The target in these notes is a bacterial HTH crp-type domain-containing protein, and the chain studied here may be only one domain of it. Domains of this family typically bind DNA through a helix-turn-helix.

Target sequence: MIGNLALLDVYARVARIIRDLAQKQGEPVDGGLLIKERPTQQEIAGLIGTSRETVSRALNDFTRRGLLEMQGKKILVRWGFLQKVEDAA

The binder is a nanobody, a single antibody domain that reaches its target mainly through three loops, CDR1, CDR2 and CDR3. Residues are numbered sequentially along each chain.

Starting binder sequence: DVQLVESGGGLVQAGGSLRLSCAASGFTFSEANMYWGRQAPGKGREWVSGISSDGSNTAYASSVKGRFTISRDNAKNTLYLQMNNLKPEDTALYYCVKGKKLDKNSLYYYHYSSYWGQGTQVTVSS

Structure prediction before any mutation:
Amino acid sequence: MIGNLALLDVYARVARIIRDLAQKQGEPVDGGLLIKERPTQQEIAGLIGTSRETVSRALNDFTRRGLLEMQGKKILVRWGFLQKVEDAA
Amino acid sequence: DVQLVESGGGLVQAGGSLRLSCAASGFTFSEANMYWGRQAPGKGREWVSGISSDGSNTAYASSVKGRFTISRDNAKNTLYLQMNNLKPEDTALYYCVKGKKLDKNSLYYYHYSSYWGQGTQVTVSS
Repeated sequence: MIGNLALLDVYARVARIIRDLAQKQGEPVDGGLLIKERPTQQEIAGLIGTSRETVSRALNDFTRRGLLEMQGKKILVRWGFLQKVEDAA
Repeated sequence: DVQLVESGGGLVQAGGSLRLSCAASGFTFSEANMYWGRQAPGKGREWVSGISSDGSNTAYASSVKGRFTISRDNAKNTLYLQMNNLKPEDTALYYCVKGKKLDKNSLYYYHYSSYWGQGTQVTVSS
């Protein structure tokens, strides 16, 4: 759903930031790529031009759908997330 | 003891192709997700591609998608990376990577659960 929800353009931008971070620094682990220390939600919000609350809602939505797992600054980016977050181009 | 031995690197002209291999031992290969990573001169390690234990799911970094193909042969305990249309920016030491199993309930463990081979050098000249 991430790539197919036009109203969720902000959610798609959050997803692309997470995918890019996983690609550049993610540690390969069983189940996906582990980001050891994500940017703060405020930093992500600044990068894409939205509120911290909107970033929080997007990340929680991705987690509820089983696409991410989050604990503190760590994010496990699952295979399903990586496959669904295609480039807009 | 987990052992990952990469081979197949070399010097190739831009636009060329190489096929990397990784011989795996010391674990049940058919139960492990496997990855290729790389490290370019002066840069950190980065993920290139991953493949699920049964080969049914693959994923690629944006910079290599459409050019590289990951595959595995579980009967031979071997992981492969077919690299086509190589570019100078693909120059790097390429690593075979085994992801260790994380405790499902504990991302708080800081210990990385991955093994990296020694690497095989790929150099792409213009």

The site on the target combines several surfaces. A loop from E27 to G32 carries two acids, E27 and D30, alongside the nonpolar P28 and V29. Next to it lie strand residues L33 and L34, and a second stretch of strand from E69 to R78 that mixes charged and greasy side chains. Helix residues W79, L82 and Q83 form another edge, with Q23 nearby. A binder therefore meets both oily patches and charges here.

In the starting model, CDR1 residues N33 and Y35 met the D30 and W79 region, framework W47 lay against Q23 and L33, and the long CDR3 covered the E27 loop and the strands.

Every structure described here, and every gain, loss or neutral result, was computed, not measured in a laboratory. Each trial applied one or two edits to the running best. If the result ranked better, it became the new running best; otherwise its edits were dropped.

The first trial was G99S, in CDR3. It was predicted to stabilize the complex, and S99 was carried forward. G99 had only grazed P28, V29 and D30 on the target. S99 rested against V29 and hydrogen-bonded to D30. A likely reason is that serine supplied a small polar side chain where glycine had none, enough to engage D30 without adding much bulk. Elsewhere, the binder's K65 lost a salt bridge with the target's E86, so the gain did not require every older contact to survive.

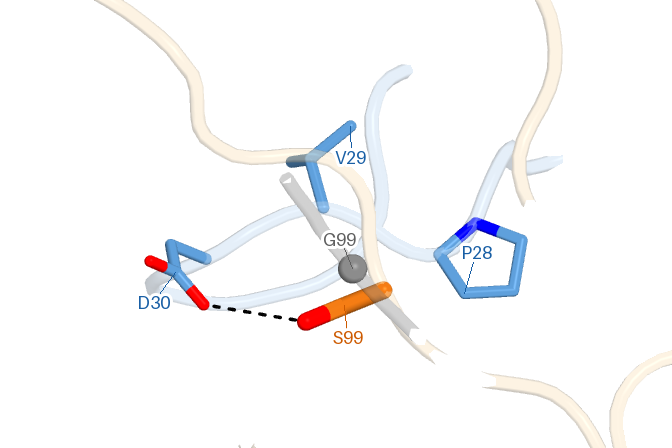
Close-up of G99S, with the old side chain in gray, the new one in orange and target residues P28, V29 and D30 in blue. Throughout, dashed lines are the polar contacts of just the one model drawn; the text goes by what most predictions agree on, which may be fewer bonds.

The second trial was N33D, in CDR1. The calculation found it harmless but no improvement, so N33 stayed in the running best. N33 had hydrogen-bonded to D30 and lain against W79. D33 kept the W79 contact and used its side chain to hydrogen-bond to W79 and to the backbone of G31. It also set a negative charge near the target's own acid, D30. The new hydrogen bonds may have been offset by that repulsion, and by contacts lost at W47, Y110 and S114.

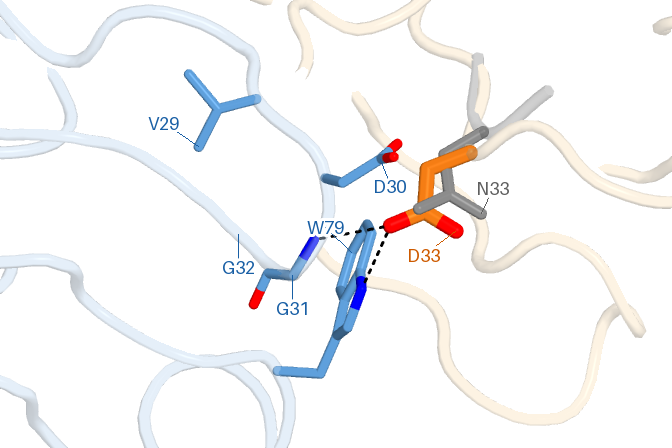
Close-up of N33D, with target residues V29, D30, G31, G32 and W79.

The third trial paired Y110F with S114D, both in CDR3. The pair ranked far worse, and neither edit was kept. Y110 had lain against V29 and L34, while S114 had hydrogen-bonded to E27 through both its backbone and its side chain, and to the backbone of P28 through its side chain. The prediction gave no reliable placement for the altered binder, so its new contacts cannot be read. One plausible contributor is the acid introduced beside E27, since like charges repel, but the pair does not show which edit did the damage.

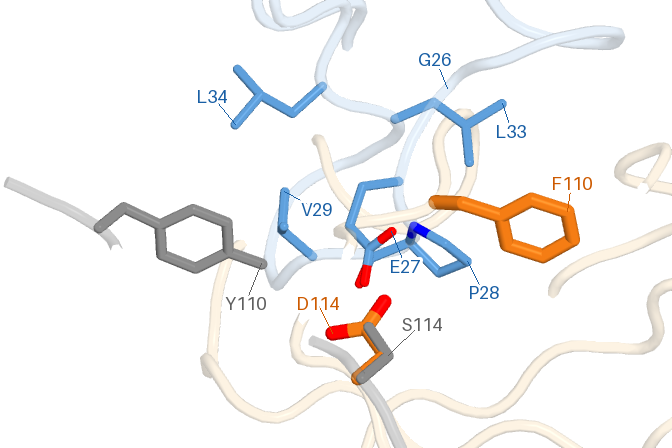
Close-up of Y110F and S114D, with the variant laid onto the earlier design's pose and target residues G26, E27, P28, V29, L33 and L34.

The fourth trial paired K100V with Y110S, again in CDR3. The calculation favored this pair, and both edits entered the running best. K100 had made a salt bridge with E27; V100 gave that up and lay against V29, while its backbone pairing with D30 remained. Y110 had covered V29 and L34, and S110 made no lasting contact with the target. Nearby, Y112 moved onto L34 and S114 onto P28. The nonpolar valine plausibly suited V29, but the two edits were not separated, so the gain belongs to the pair.

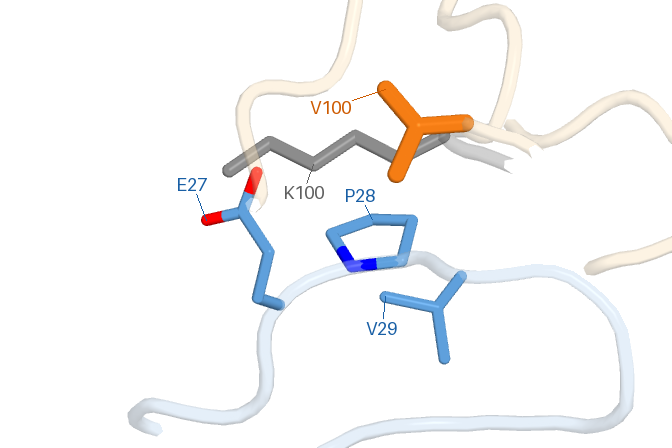
Close-up of K100V, with target residues E27, P28 and V29.

The fifth trial paired Y35S in CDR1 with Y109W in CDR3. Together they ranked better, and both were carried forward. Y35 had touched P28 and W79 and hydrogen-bonded to W79 and to the backbones of V29 and G32; S35 kept little more than a brush with P28. Y109 had made no stable contact. W109 spread over L34, E69, M70, Q71, K74 and L76, and its backbone hydrogen-bonded to K74. The binder's K104 also gained a salt bridge with E69. The broad, largely nonpolar tryptophan may have repaid the contacts lost at position 35, though the trial does not isolate its share.

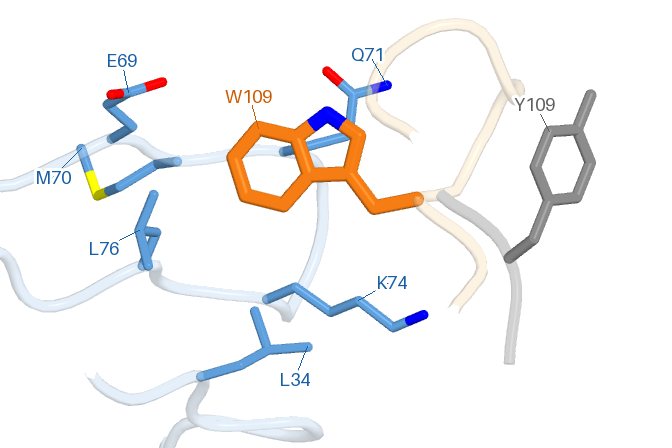
Close-up of Y109W, with target residues L34, E69, M70, Q71, K74 and L76.

The sixth trial paired K104E with S114G, both in CDR3. It was predicted to destabilize the complex strongly, so K104 and S114 were retained. K104 had made a salt bridge with E69, although it also sat near the like-charged R78. E104 held no lasting contact. G114 kept the backbone hydrogen bond to E27 but lost the one made by serine's side chain. Reversing the charge opposite E69 is a reasonable suspect, yet the loss cannot be divided between the two edits.

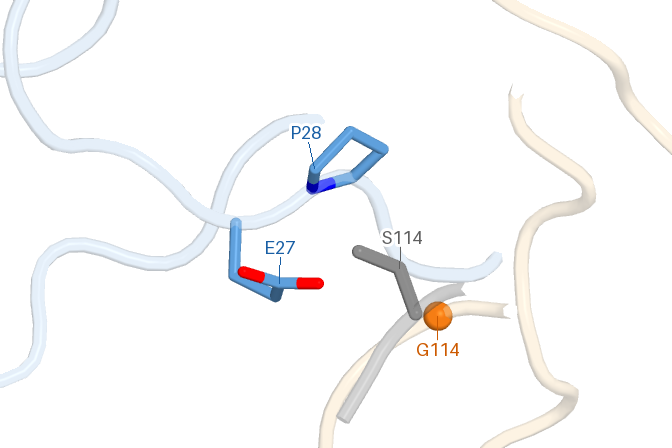
Close-up of S114G, with target residues E27 and P28.

The seventh trial was S99P, in CDR3. The calculation disfavored it by a wide margin, and S99 stayed. Judged by local contact alone, this is surprising: S99 had touched V29, whereas P99 touched both P28 and V29. The losses were elsewhere in the loop. V100 lost its backbone pairing with P28, L102 left L34, and K104 lost its salt bridge with E69. Proline's rigid ring may have restricted the loop, so that one extra contact came at the expense of several others.

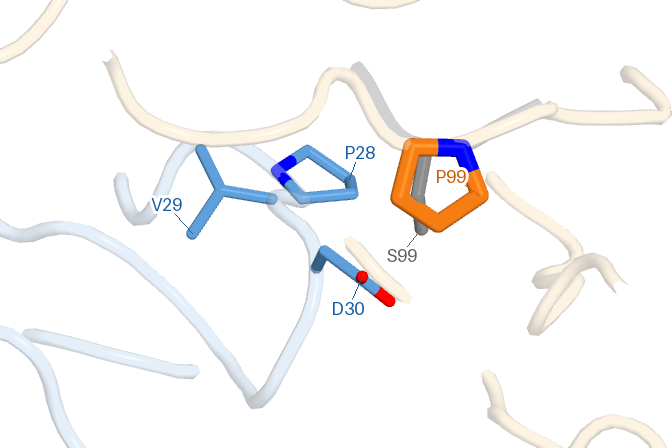
Close-up of S99P, with target residues P28, V29 and D30.

The eighth trial was V97L, also in CDR3. It ranked far worse, and V97 remained. Both valine and leucine rested against P28, and no other contact change was recorded. The contacts therefore do not explain the size of the drop. Leucine's extra bulk might have strained the surroundings, but that is only a possibility.

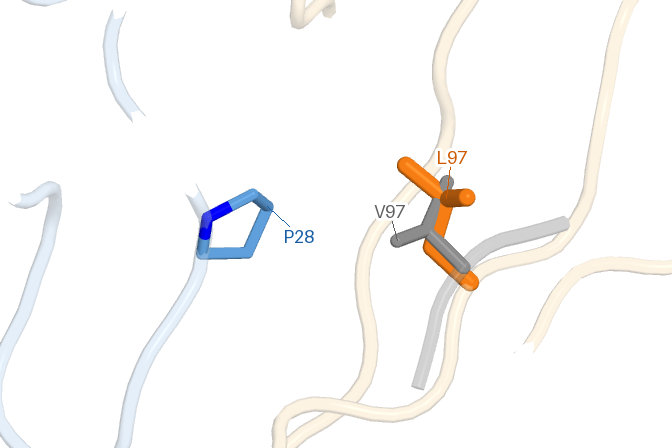
Close-up of V97L, with target residue P28.

The ninth trial was V97S, at the same position. It was predicted to be harmful, though less severely than a far-worse result, and V97 was kept again. S97 only skimmed P28, where valine had made firmer contact. S35 and W116 moved onto P28, but the backbone hydrogen bond from T58 to Q83 disappeared. The smaller, more polar serine probably gave P28 a poorer nonpolar partner. Together with the previous trial, this leaves valine preferred over both a larger and a smaller side chain.

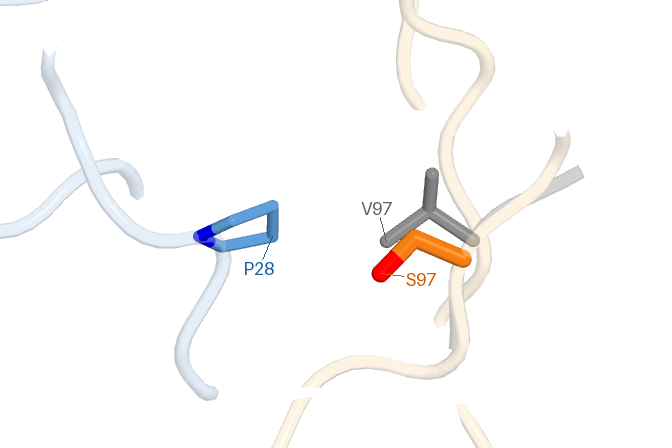
Close-up of V97S, with target residue P28.

The tenth trial was S113V, in CDR3. The variant ranked worse, so S113 stayed. Serine and valine alike came only lightly near E27, and position 113 itself offers no clear explanation. Elsewhere, V100 lost its backbone pairing with P28 and W109 lost its backbone hydrogen bond to K74, while K65 gained contact with E86. Valine's nonpolar side chain found no evident nonpolar partner here, which may be part of the reason.

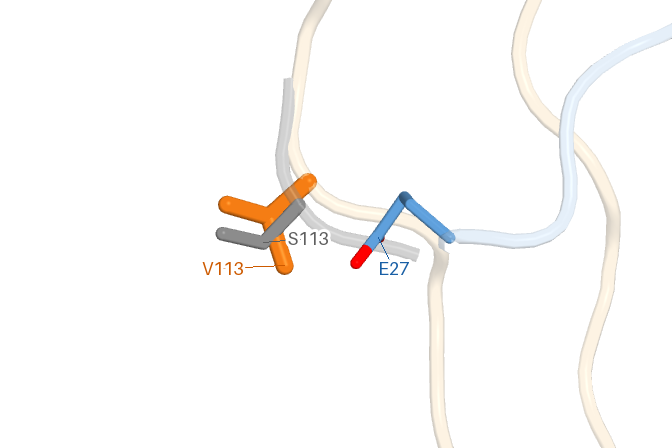
Close-up of S113V, with target residue E27.

The eleventh trial was N33D, tried again on a changed background. This time it was predicted to be helpful, and D33 joined the running best. N33 now touched D30, G31 and W79 only lightly. D33 lay against D30 and W79, hydrogen-bonded to D30 through its backbone, and used its side chain to hydrogen-bond to W79 and to the backbone of G31. The negative charge near D30 was still there. Since asparagine now had less contact to lose, the new hydrogen bonds may have outweighed the repulsion. The same edit can have a different value once its neighbors change.

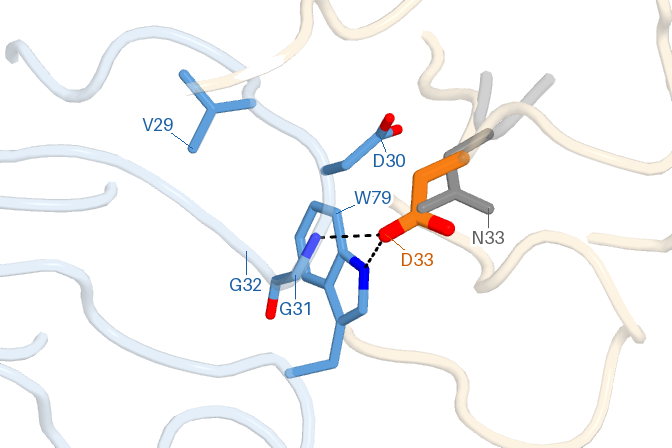
Close-up of N33D on the later background, with target residues V29, D30, G31, G32 and W79.

The twelfth trial paired E31I in CDR1 with S114D in CDR3. The pair was predicted to be severely harmful, and both edits were dropped. Residue 31 made only slight contact with D30 before and after. S114 had contacted P28 and hydrogen-bonded to E27 through backbone and side chain; D114 lost those contacts and placed its negative charge near E27. Charge repulsion is a likely contributor, but E31I came along too and cannot be cleared by this trial.

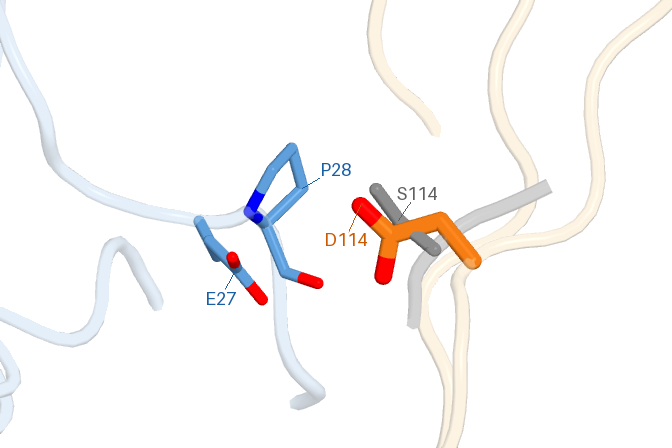
Close-up of S114D, with target residues E27 and P28.

The thirteenth trial was E31N, in CDR1. The calculation called it neutral, and E31 remained. Both side chains made only slight contact with D30. The binder's K101 gained a salt bridge with D30, but this brought no overall improvement. With so little contact at position 31, a small effect is unsurprising.

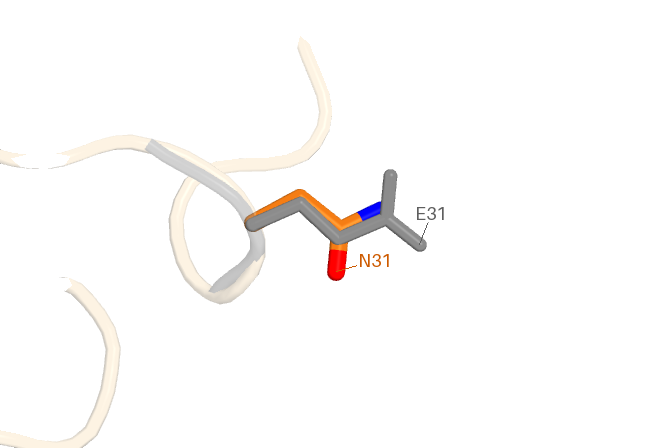
Close-up of E31N, with no target residue close enough to be drawn.

The fourteenth trial was N57D, in CDR2. It ranked level with the running best, and N57 was kept. N57 had lightly touched W79 and Q83, while D57 settled against W79. The added charge found no salt-bridge partner, which may be why the closer contact earned nothing.

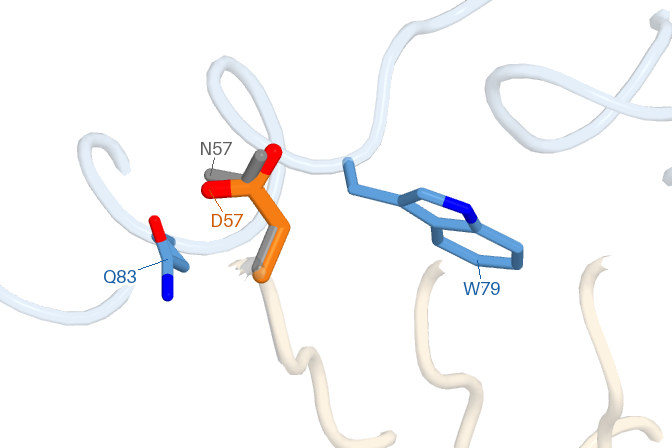
Close-up of N57D, with target residues W79 and Q83.

The fifteenth trial was W109M, in CDR3. It was predicted to be harmless, with no gain, so W109 stayed. Tryptophan's broad contact with L34, E69, M70, Q71, K74 and L76 gave way to methionine's contact with E27, V29, L34 and K36. The salt bridge between K104 and E69 was also lost. Methionine is large and nonpolar too, and may have compensated by using a different part of the surface.

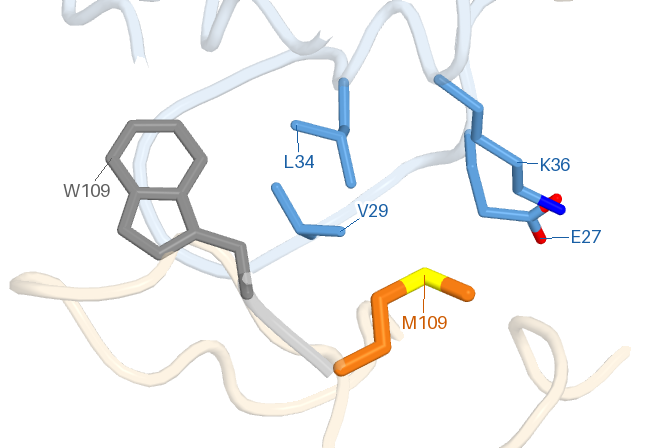
Close-up of W109M, with the old binder laid onto the new pose and target residues E27, V29, L34 and K36.

The sixteenth trial paired G50P with A59L, both in CDR2. The pair ranked far worse, and neither edit was kept. P50 pressed against W79, which G50 had only grazed. L59 touched W79 and Q83 but lost A59's contact with L82. Meanwhile D33 lost its backbone hydrogen bond to D30, its packing there and its side-chain hydrogen bond to W79. The added bulk near W79 may have disturbed D33, though the two edits cannot be told apart.

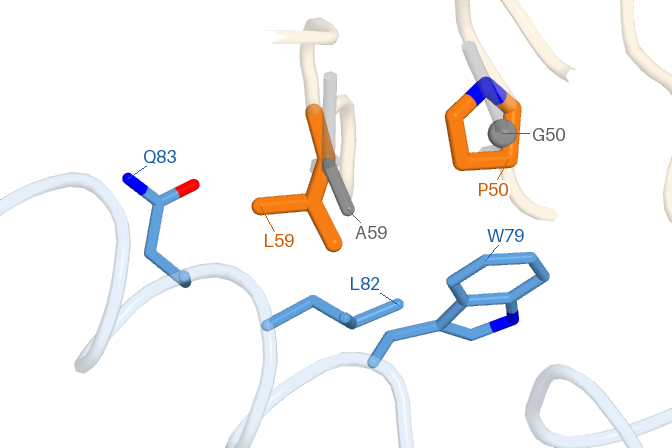
Close-up of G50P and A59L, with target residues W79, L82 and Q83.

The overall best was the design reached with the second N33D trial. It carries N33D, Y35S, G99S, K100V, Y109W and Y110S, and was predicted to rank far better than the start.

Final binder sequence: DVQLVESGGGLVQAGGSLRLSCAASGFTFSEADMSWGRQAPGKGREWVSGISSDGSNTAYASSVKGRFTISRDNAKNTLYLQMNNLKPEDTALYYCVKSVKLDKNSLYWSHYSSYWGQGTQVTVSS

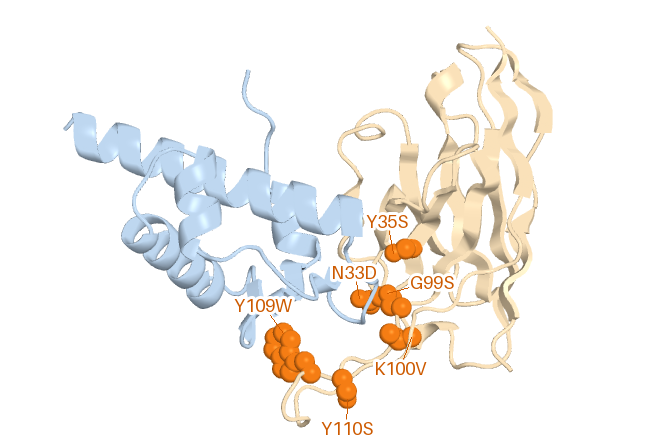
The whole final complex, with the target in pale blue, the binder in pale orange and the side chains that differ from the start as orange spheres.

What does this target want from a binder? Around the E27 loop, the predictions favor close-fitting, modest side chains. At position 99, serine beat glycine, and proline was strongly disfavored. At 97, valine beat both leucine and serine. At 113, serine beat valine. Position 100 can supply a nonpolar valine against V29, although its benefit was seen only together with Y110S.

Position 114 appears to want serine, facing E27 and P28. Aspartate there belonged to two strongly disfavored pairs and glycine to one, so the warning is consistent but never isolated. Avoiding a new acid beside E27 is sensible. Acids are not barred everywhere, however: D33 sat near D30 and was neutral on one background and helpful on another, perhaps because its hydrogen bonds to W79 and G31 offset the repulsion.

Over the strands, position 109 suits a large nonpolar side chain. Tryptophan and methionine ranked alike, so an aromatic ring is not clearly required. Lysine at 104 can pair with E69, and reversing its charge should be approached with caution, but that edit was tested only alongside S114G, and the W109M model lost the salt bridge without a predicted penalty.

Near W79, the predictions favor keeping G50 and A59 small, at least against changing both to bulkier residues at once. Positions 31 and 57 tolerated E31N and N57D, so they seem less decisive. W47 and L102 also contribute nonpolar contacts in the final model, but neither was tested by an edit. The broad lesson is to match greasy surface with well-sized nonpolar groups, place charges with their neighbors in mind, and check that a new contact does not cost the loop its others.